Changing an antibody Fv against an Actinomycetes cupin domain-containing protein

Target, a cupin domain-containing protein from Actinomycetes: MTIVVEFPPGDPGTPPHRHPGPAFGYVLEGEMVFELEGEPPRVLRAGDVFWEPGGDVIHYQDGNHRDDVPVKYTVTMFCDPDKPMLTLVEEDELARRASRRVPA

Starting heavy and light chains, each numbered sequentially: VH: QVQLVQSGAEVKKPGASVKVSCKASGYSFRLYQLSWVRQAPGQGLEWMGWIYAYFEKTNYAQKLQGRVTMTTDTSTSTAYMELRSLRSDDTAVYYCARAGDGLYPGLALWGRGTLVTVSS VL: DIQMTQSPSSVSASVGDRVTITCRASQGVSIHLAWYQQKPGKAPKLLIYAASSLESGVPSRFSGSGSGTDFTLTISSLQPEDFATYYCQQEYYVPHTFGGGTKVEIK

Backbone model:
Amino acid sequence: MTIVVEFPPGDPGTPPHRHPGPAFGYVLEGEMVFELEGEPPRVLRAGDVFWEPGGDVIHYQDGNHRDDVPVKYTVTMFCDPDKPMLTLVEEDELARRASRRVPA
Amino acid sequence: QVQLVQSGAEVKKPGASVKVSCKASGYSFRLYQLSWVRQAPGQGLEWMGWIYAYFEKTNYAQKLQGRVTMTTDTSTSTAYMELRSLRSDDTAVYYCARAGDGLYPGLALWGRGTLVTVSS
Amino acid sequence: DIQMTQSPSSVSASVGDRVTITCRASQGVSIHLAWYQQKPGKAPKLLIYAASSLESGVPSRFSGSGSGTDFTLTISSLQPEDFATYYCQQEYYVPHTFGGGTKVEIK
């Protein structure tokens, strides 16, 4: 499935979560903060692409980098239509996984 | 079980402050946006603000800016909403409500409400 | 602030009727729109999120549609337990404004 995600100015996005399968994205407008477990956070701008494997990988940041304009991006995900698009990661698991994060 | 339990009804005089508590159980407290919504008697719903403990962020309705403070105590999984300089038109039922799972989720879980009466 | 205008403010209907409630935002709010049901003395209950997604446990007679500024909640066949007040809420701009409500009453 493909969706358009839009976060208004200053919106921090979704807390750490997982997707059921691979996701591909394209930034349409504004600036997105993108962080996967094992990679430093990056700022993506209009025209930039991103990919995430889904499954066990934690997606830490997906929100708006800017306080003054919205961010808009597409997400194409290969998933079971009967399953949630994302699931939040419980705090005890985040604590166990924290050493896998890479500072900026 | 997943629930929000709010503190009991309060009666206040104009100029006083009130602090309403909202104790969460059954979910990862820090990871969900928690909103405060009030409803004056016979009136509609009014959004007051949200708190996101994970992001250490709050956002308040402009009309309440300077009078409202929203906080959390993560060790007790409890959110607080303090409203200062109370007026008679602050008489309302005050709700805490948690965002649902997923994207653009709405307010999926609500407390039962706390009646705050402001009278001279 | 974004104004959310609900129409009608009330509707008188019979069991089995189709009921349509509209919500109009003063500015585009994408699909950041939720619908709630509230009965007297009770907290609101989420029905629809993201304009058209049905909340778990909500009967399939409820549906939502729209994007941008114009949104609709439809009850395809009104049941006795559906007599309540309905609110829309946008979650795109702060403050996350509610509509004024639509009371659905027995005819």
């Amino acid at each position: 499935m493909t969706i358009v995600v839009e976060f208004p100015p200053g919106d921090p996005g979704t807390p750490p979560h997982r997707h059921p399968g691979p996701a591909f994205g394209y930034v349409l407008e504004g600036e997105m903060v993108f962080e996967l477990e094992g990679e430093p956070p990056r700022v993506l701008r209009a025209g930039d692409v991103f990919w995430e494997p889904g499954g066990d990988v934690i997606h830490y940041q997906d929100g708006n980098h800017r306080d003054d304009v919205p961010v808009k991006y597409t997400v194409t995900m290969f998933c079971d239509p009967d399953k949630p698009m994302l699931t939040l990661v419980e705090e005890d698991e985040l604590a166990r996984r924290a050493s896998r994060r890479v500072p900026a | 079980q997943v629930q929000l339990v709010q503190s009991g009804a309060e009666v206040k005089k104009p100029g006083a402050s009130v602090k309403v508590s909202c104790k969460a159980s059954g979910y990862s407290f820090r990871l969900y946006q928690l909103s405060w919504v009030r409803q004056a008697p016979g009136q509609g719903l009014e959004w007051m603000g949200w708190i996101y403990a994970y992001f250490e962020k709050t956002n308040y309705a402009q009309k309440l800016q300077g009078r409202v403070t929203m906080t959390t105590d993560t060790s007790t999984s409890t959110a607080y909403m303090e409203l200062r300089s109370l007026r008679s038109d602050d008489t309302a039922v005050y709700y805490c409500a948690r965002a649902g799972d997923g994207l653009y989720p709405g307010l999926a879980l609500w407390g039962r409400g706390t009646l705050v009466t402001v009278s001279s | 602030d974004i104004q959310m205008t609900q129409s009608p403010s009330s509707v008188s209907a019979s069991v089995g009727d189709r009921v349509t409630i509209t919500c109009r935002a003063s500015q585009g709010v994408s699909i950041h729109l939720a619908w709630y049901q509230q009965k007297p003395g009770k907290a609101p209950k989420l029905l629809i999120y993201a304009a058209s997604s049905l909340e778990s446990g909500v009967p399939s007679r409820f549906s939502g549609s729209g994007s941008g500024t114009d949104f609709t909640l439809t009850i395809s066949s009104l049941q006795p337990e559906d007599f309540a007040t309905y609110y829309c809420q946008q979650e795109y701009y702060v403050p996350h404004t509610f509509g004024g409500g639509t009371k659905v009453e027995i005819k």

All structures and binding outcomes here come from a structure prediction model, and none has been measured in an experiment.

1. The first variant changes heavy Y to R at both positions 32 and 104. In the starting design, our baseline, heavy Y32 rests against target L88, and heavy Y104 hydrogen-bonds to the backbone of target E6. The pair is predicted to be harmless, and the baseline stays. Neither arginine finds a steady partner, though a new hydrogen bond from heavy Y54 to target R101 may offset the losses.

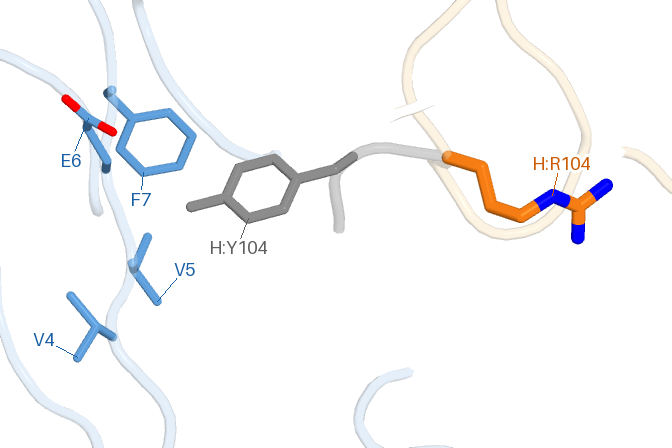
Heavy Y to R at position 104 near target V5 and E6, with the old side chain gray, the new one orange and the target blue. Here and below, any dashes link polar atoms that lie close in one sampled model; a bond that most other predictions lack is treated as absent in the text.

2. Next come heavy S to T at position 28 and Y to F at position 104, where the old residues hydrogen-bond to target E90 and the E6 backbone, respectively. Predicted affinity is much lower. The model cannot place the antibody reliably, so it is unclear whether threonine's added methyl or tyrosine's lost hydroxyl is responsible.

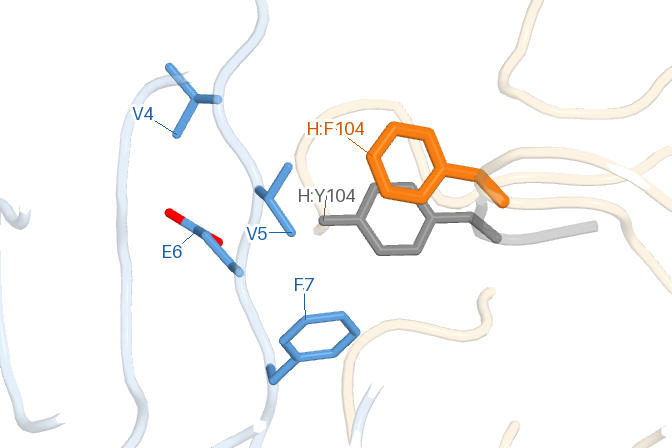
Heavy Y to F at position 104, beside target V5, E6 and F7.

3. Heavy Y to M at position 54 replaces a ring lying against target P16, while Y to Q at position 104 replaces the E6 backbone partner. The combination is predicted to be very harmful. Methionine keeps P16 and reaches target L94, but glutamine holds nothing steadily. Heavy R30 also loses its salt bridge to target E91, which may outweigh gains elsewhere.

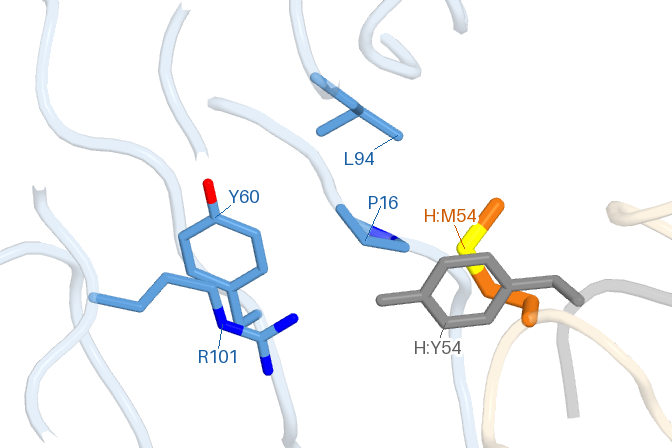
Heavy Y to M at position 54, near target P16 and L94.

4. The same P16 and E6 contacts are in play with heavy Y to F at position 54 and Y to R at position 104. Predicted affinity is lower. Phenylalanine still meets P16, but arginine has no lasting contact, and light H32 loses its own bond to the E6 backbone. Unlike tyrosine in variant 1, phenylalanine cannot hydrogen-bond to target R101, which might explain the difference.

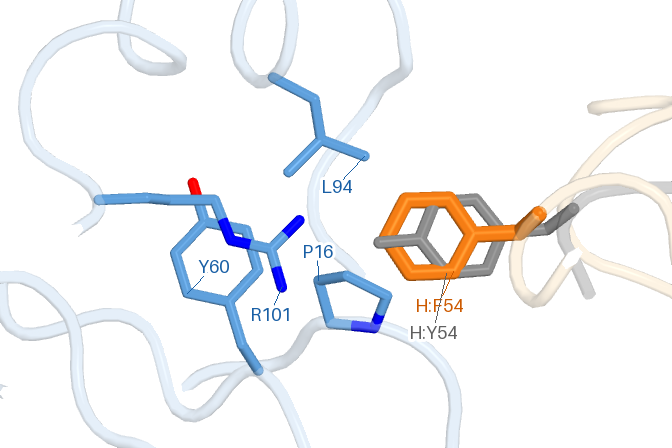
Heavy Y to F at position 54, near target P16 and R101.

5. This variant makes heavy L to P at position 31 and L to G at position 103. The first leucine contacts target L88 and E91; the second only grazes target I3, V5, F7, T14 and M85. Predicted affinity falls sharply, with no dependable binding geometry. Proline restricts a backbone and glycine loosens it, so either could disturb its loop while giving up hydrophobic surface.

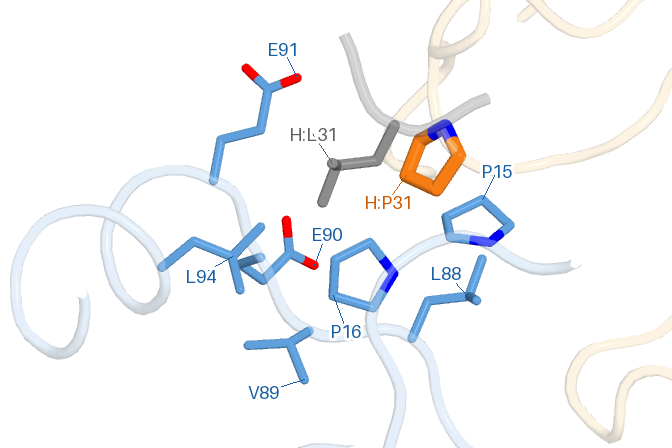
Heavy L to P at position 31, near target L88 and E91.

6. Heavy S to Y at position 28 and R to K at position 30 alter a hydrogen bond to target E90 and a salt bridge to target E91. Together they are predicted to be very harmful, and the antibody's placement becomes uncertain. Tyrosine may be too bulky, or lysine may not reproduce arginine's reach despite sharing its charge.

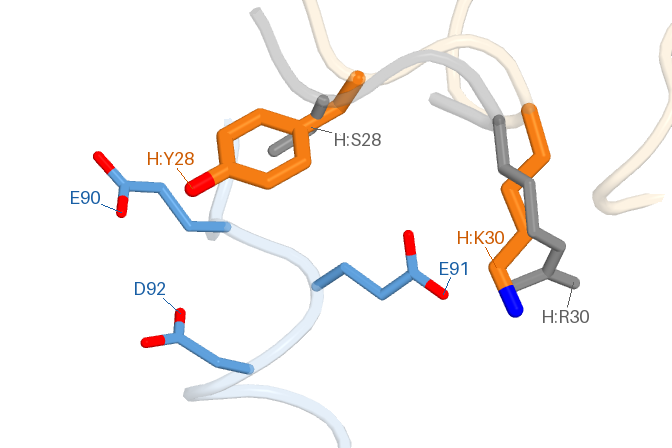
Heavy S to Y at position 28 and R to K at position 30, near target E90 and E91.

7. Heavy Y to V at position 32 accompanies Y to F at position 104, replacing tyrosines that touch target L88 and the E6 backbone. Predicted affinity is far lower, with no reliable complex to inspect. Variant 1 tolerates losing both tyrosines, so the lost contacts alone do not explain this.

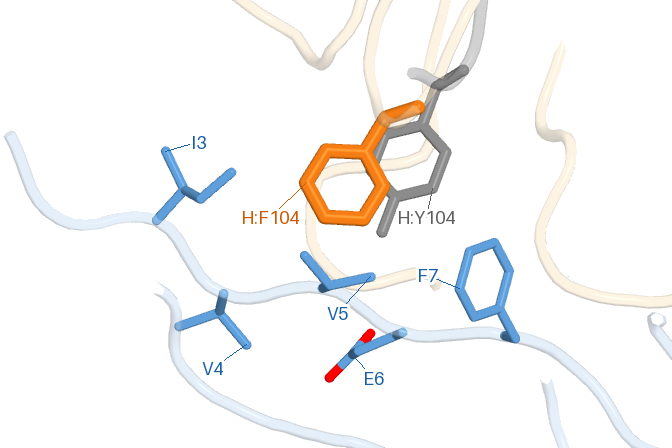
Heavy Y to F at position 104, alongside target I3 through F7.

8. Here the changes are heavy S to N at position 28, which bonds to target E90, and L to V at position 31, which touches target L88 and E91. The result is a large drop in predicted affinity. Asparagine lies against E91 without the E90 bond, and valine meets only target P15. Valine may be too short to reach leucine's partners.

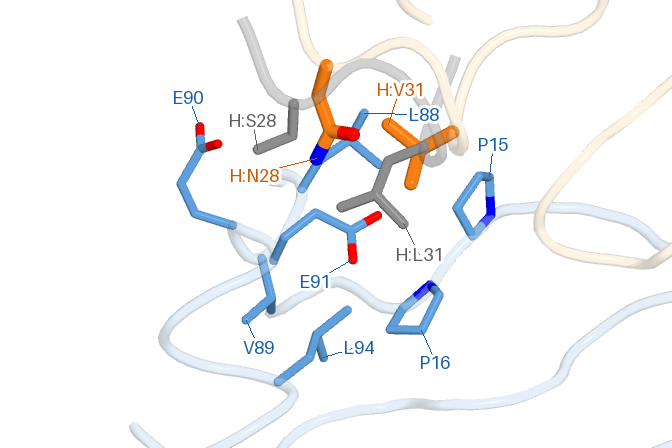
Heavy S to N at position 28 and L to V at position 31, near target P15, L88, E90 and E91.

9. Heavy F to L at position 55 is paired with light Y to K at position 92. The phenylalanine covers target P12 through P15; the tyrosine touches target P8 and hydrogen-bonds to E6. The pair is predicted to be strongly harmful, leaving the docking unresolved. Flat rings stack well on prolines, and both changes remove one.

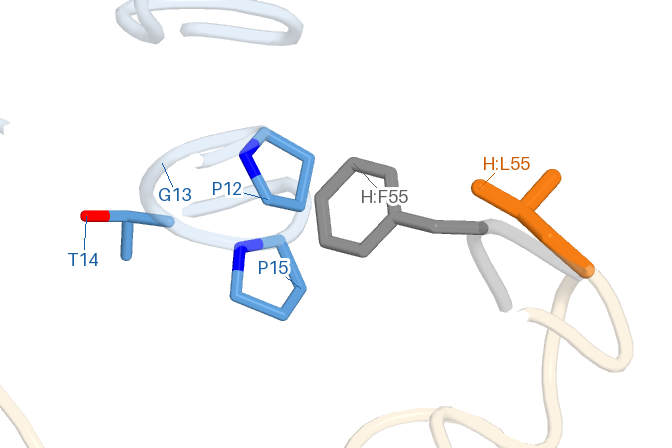
Heavy F to L at position 55, laid onto the earlier design's pose beside target P12 through P15.

10. Heavy L to W at position 31, beside target L88 and E91, comes with Y to F at position 104, beside the E6 backbone. Predicted affinity is much lower, and no trustworthy arrangement emerges. Tryptophan may crowd its site, but heavy F104 has accompanied a large loss each time, so the cause is ambiguous.

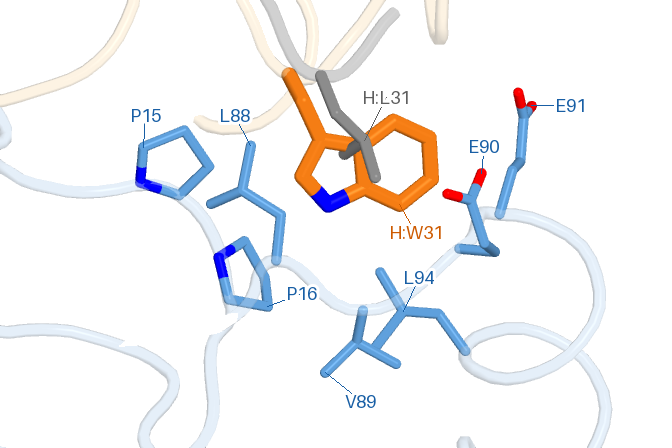
Heavy L to W at position 31, near target P15, L88 and E91.

11. Now heavy L to F at position 103 joins light H to F at position 32. The leucine only skims the target around V5, F7 and M85, and the histidine hydrogen-bonds to the E6 backbone. Predicted affinity is higher, and this variant becomes the baseline. Heavy F103 nestles against target I3, V5, F7, M85 and L86, while light F32 lies on E6 and P8. The larger ring probably fills a hydrophobic patch that leucine hardly reached, though either change could drive the gain.

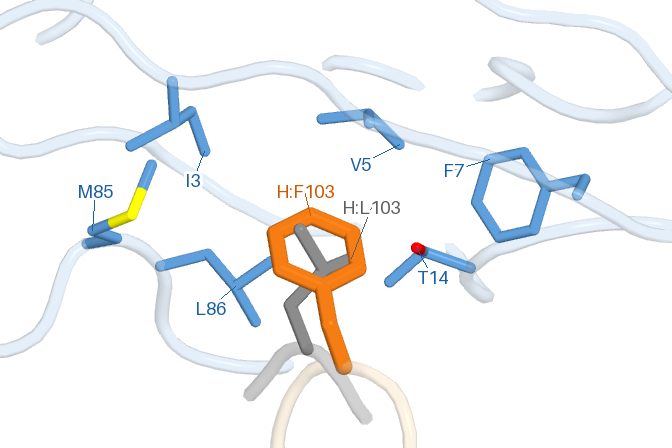
Heavy L to F at position 103, among target I3, V5, F7, M85 and L86.

12. The next changes are heavy L to F at position 31 and Y to S at position 104. In this baseline the leucine touches target P15 and E91, and the tyrosine still bonds to the E6 backbone. The pair is predicted to be helpful, and both are carried forward. Heavy F31 keeps leucine's contacts and adds target L94, plausibly burying more hydrophobic surface. Serine has no steady contact, so the backbone bond appears dispensable here.

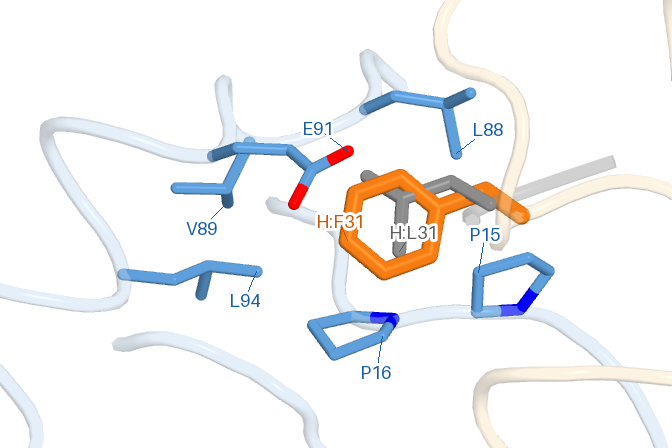
Heavy L to F at position 31, near target P15, E91 and L94.

13. Heavy F to W at position 55 alters the ring over target P12 through P15, and light Y to A at position 92 replaces a residue touching target E6, P8 and P70. Predicted affinity drops steeply, and the model settles on no convincing complex. Tryptophan may fit the loop poorly, or alanine may leave the prolines uncovered.

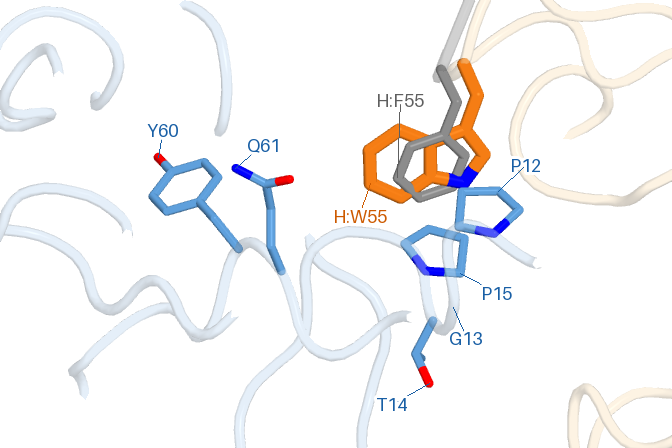
Heavy F to W at position 55, near target P12 through P15 and Q61.

14. Heavy P to K at position 105, which has no steady target contact, is combined with light Y to F at position 92, which bonds to target E6 and touches P8 and P70. Predicted affinity is higher, making this the new baseline. Light F92 cannot keep the hydrogen bond but rests on E6, P8, P9 and P70, suggesting that the ring matters more than the hydroxyl. Lysine finds no lasting partner, although it could help indirectly through loop shape or charge.

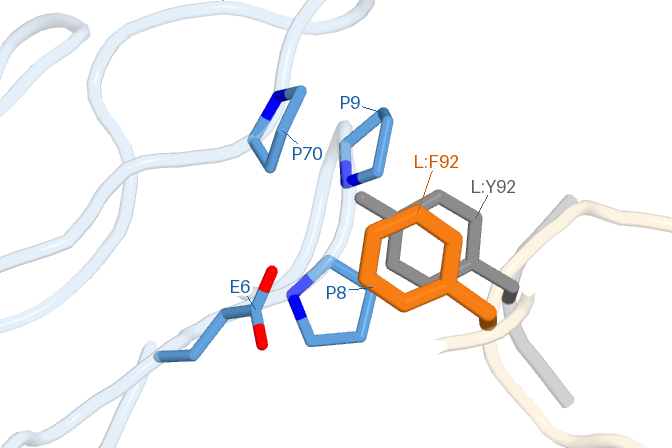
Light Y to F at position 92, among target E6, P8, P9 and P70.

15. This variant has heavy L to I at position 34, which makes no steady target contact, and light E to L at position 91, which just brushes target P8. It is predicted to be harmful. Neither replacement gains a contact, while heavy F31 loses target L88 and heavy Y52 loses target P15. The changed positions may support the binding loops from behind.

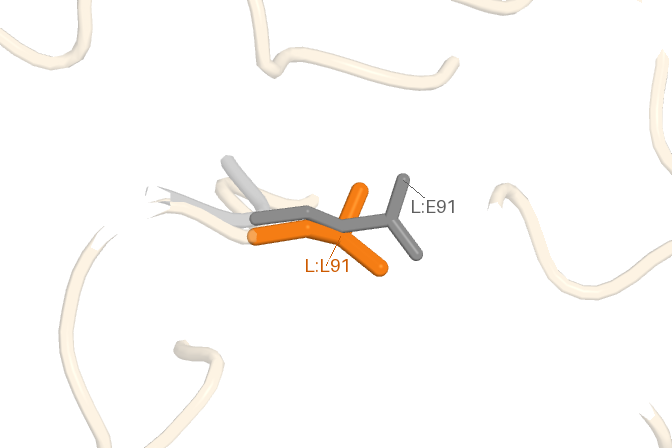
Light E to L at position 91, with no target residue close enough to draw.

16. Heavy Y to L at position 54 and F to W at position 55 replace neighboring rings that span target P12 through P16. Predicted affinity is far lower. Leucine touches P15 and P16, but tryptophan leaves the loop for target Q61 and R101. Uncovering P12 through T14 at this position is a likely cost, perhaps because the larger ring cannot sit there.

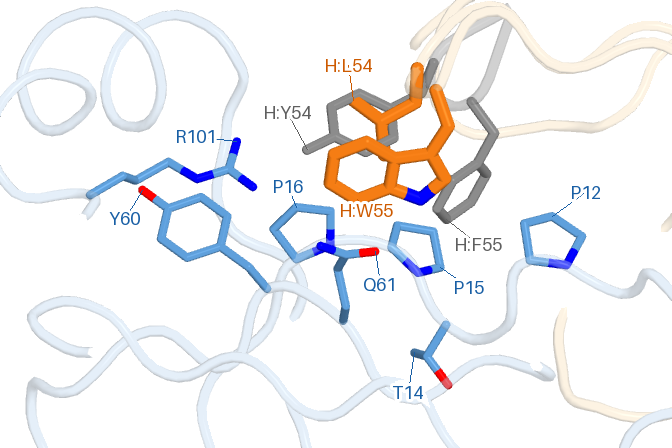
Heavy Y to L at position 54 and F to W at position 55, near target P12, P15, P16, Q61 and R101.

17. Heavy Y to F at position 52, which contacts target P12 and P15, comes with light E to L at position 91, at the edge of target P8. The pair is predicted to be severely harmful, and the binding mode is uncertain. Light L91 also appears in variant 15, so the missing hydroxyl cannot be singled out.

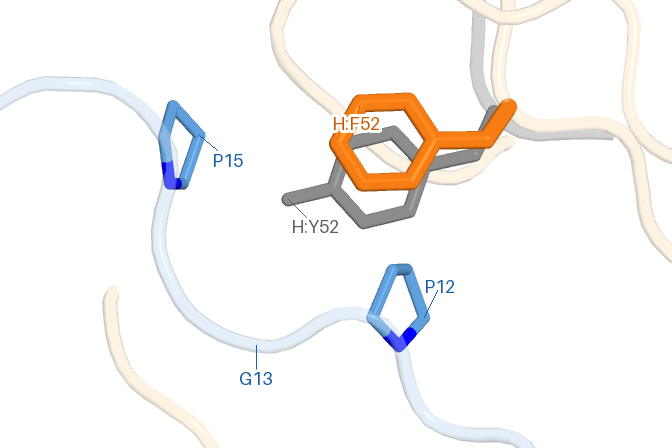
Heavy Y to F at position 52, laid onto the earlier design's pose near target P12, G13 and P15.

18. Heavy S to D at position 28, marginally touching target E90, is paired with light F to L at position 92, lying on target E6, P8, P9 and P70. Predicted affinity is much lower, without a credible placement. Aspartate could be repelled by target E90 and E91, and leucine lacks a flat face for the prolines.

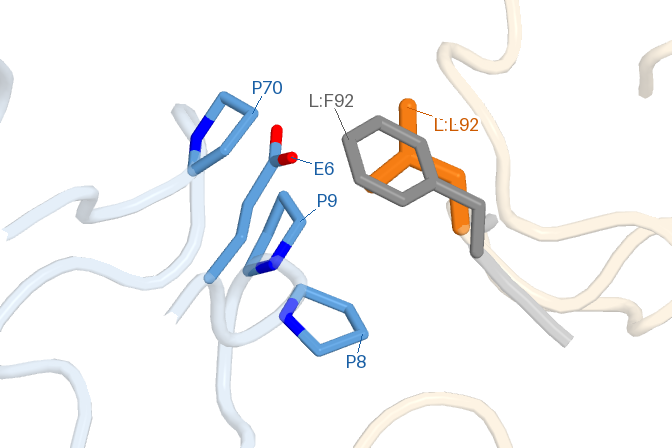
Light F to L at position 92, among target E6, P8, P9 and P70.

The best design is variant 14, with a confidently modelled interface and predicted affinity far above the start. It carries heavy F31, F103, S104 and K105, and light F32 and F92.

Its sequence is: VH: QVQLVQSGAEVKKPGASVKVSCKASGYSFRFYQLSWVRQAPGQGLEWMGWIYAYFEKTNYAQKLQGRVTMTTDTSTSTAYMELRSLRSDDTAVYYCARAGDGFSKGLALWGRGTLVTVSS VL: DIQMTQSPSSVSASVGDRVTITCRASQGVSIFLAWYQQKPGKAPKLLIYAASSLESGVPSRFSGSGSGTDFTLTISSLQPEDFATYYCQQEFYVPHTFGGGTKVEIK

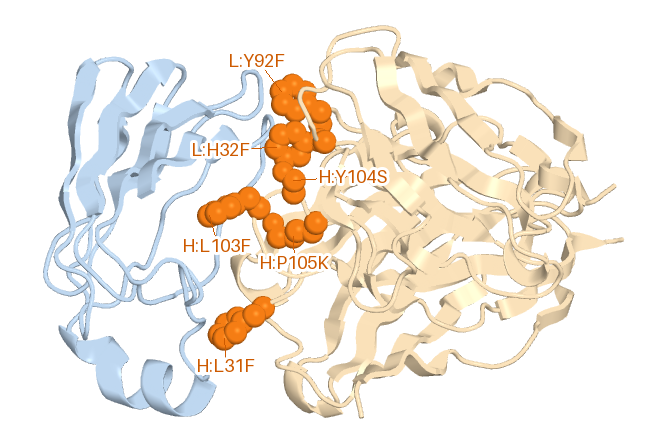
The final complex, with the target pale blue, the binder pale orange and side chains that differ from the start as orange spheres.

On this target, the predictions favor aromatic rings over prolines and hydrophobic patches. Heavy Y52, Y54 and F55 cover the target's P12 to P16 loop. Heavy F103 meets target V5, F7 and M85, and heavy F31 bridges target P15, L88, E91 and L94. Light F32, F92 and Y93 together cover target E6, P8, P9 and P70.

Polar partners complete the modelled interface. Heavy R30 pairs with target E91, heavy K57 with target D67 and the G10 backbone, and light S30 with target E6. Heavy position 104 needs no steady contact when it is serine.

Because every change came in a pair, the cautions are provisional. The predictions disfavor tryptophan at heavy 31 or 55, proline or valine at heavy 31, and glycine at heavy 103. They also disfavor phenylalanine at heavy 104, leucine at light 91, replacing heavy S28, and removing the ring at heavy 54, heavy 55 or light 92.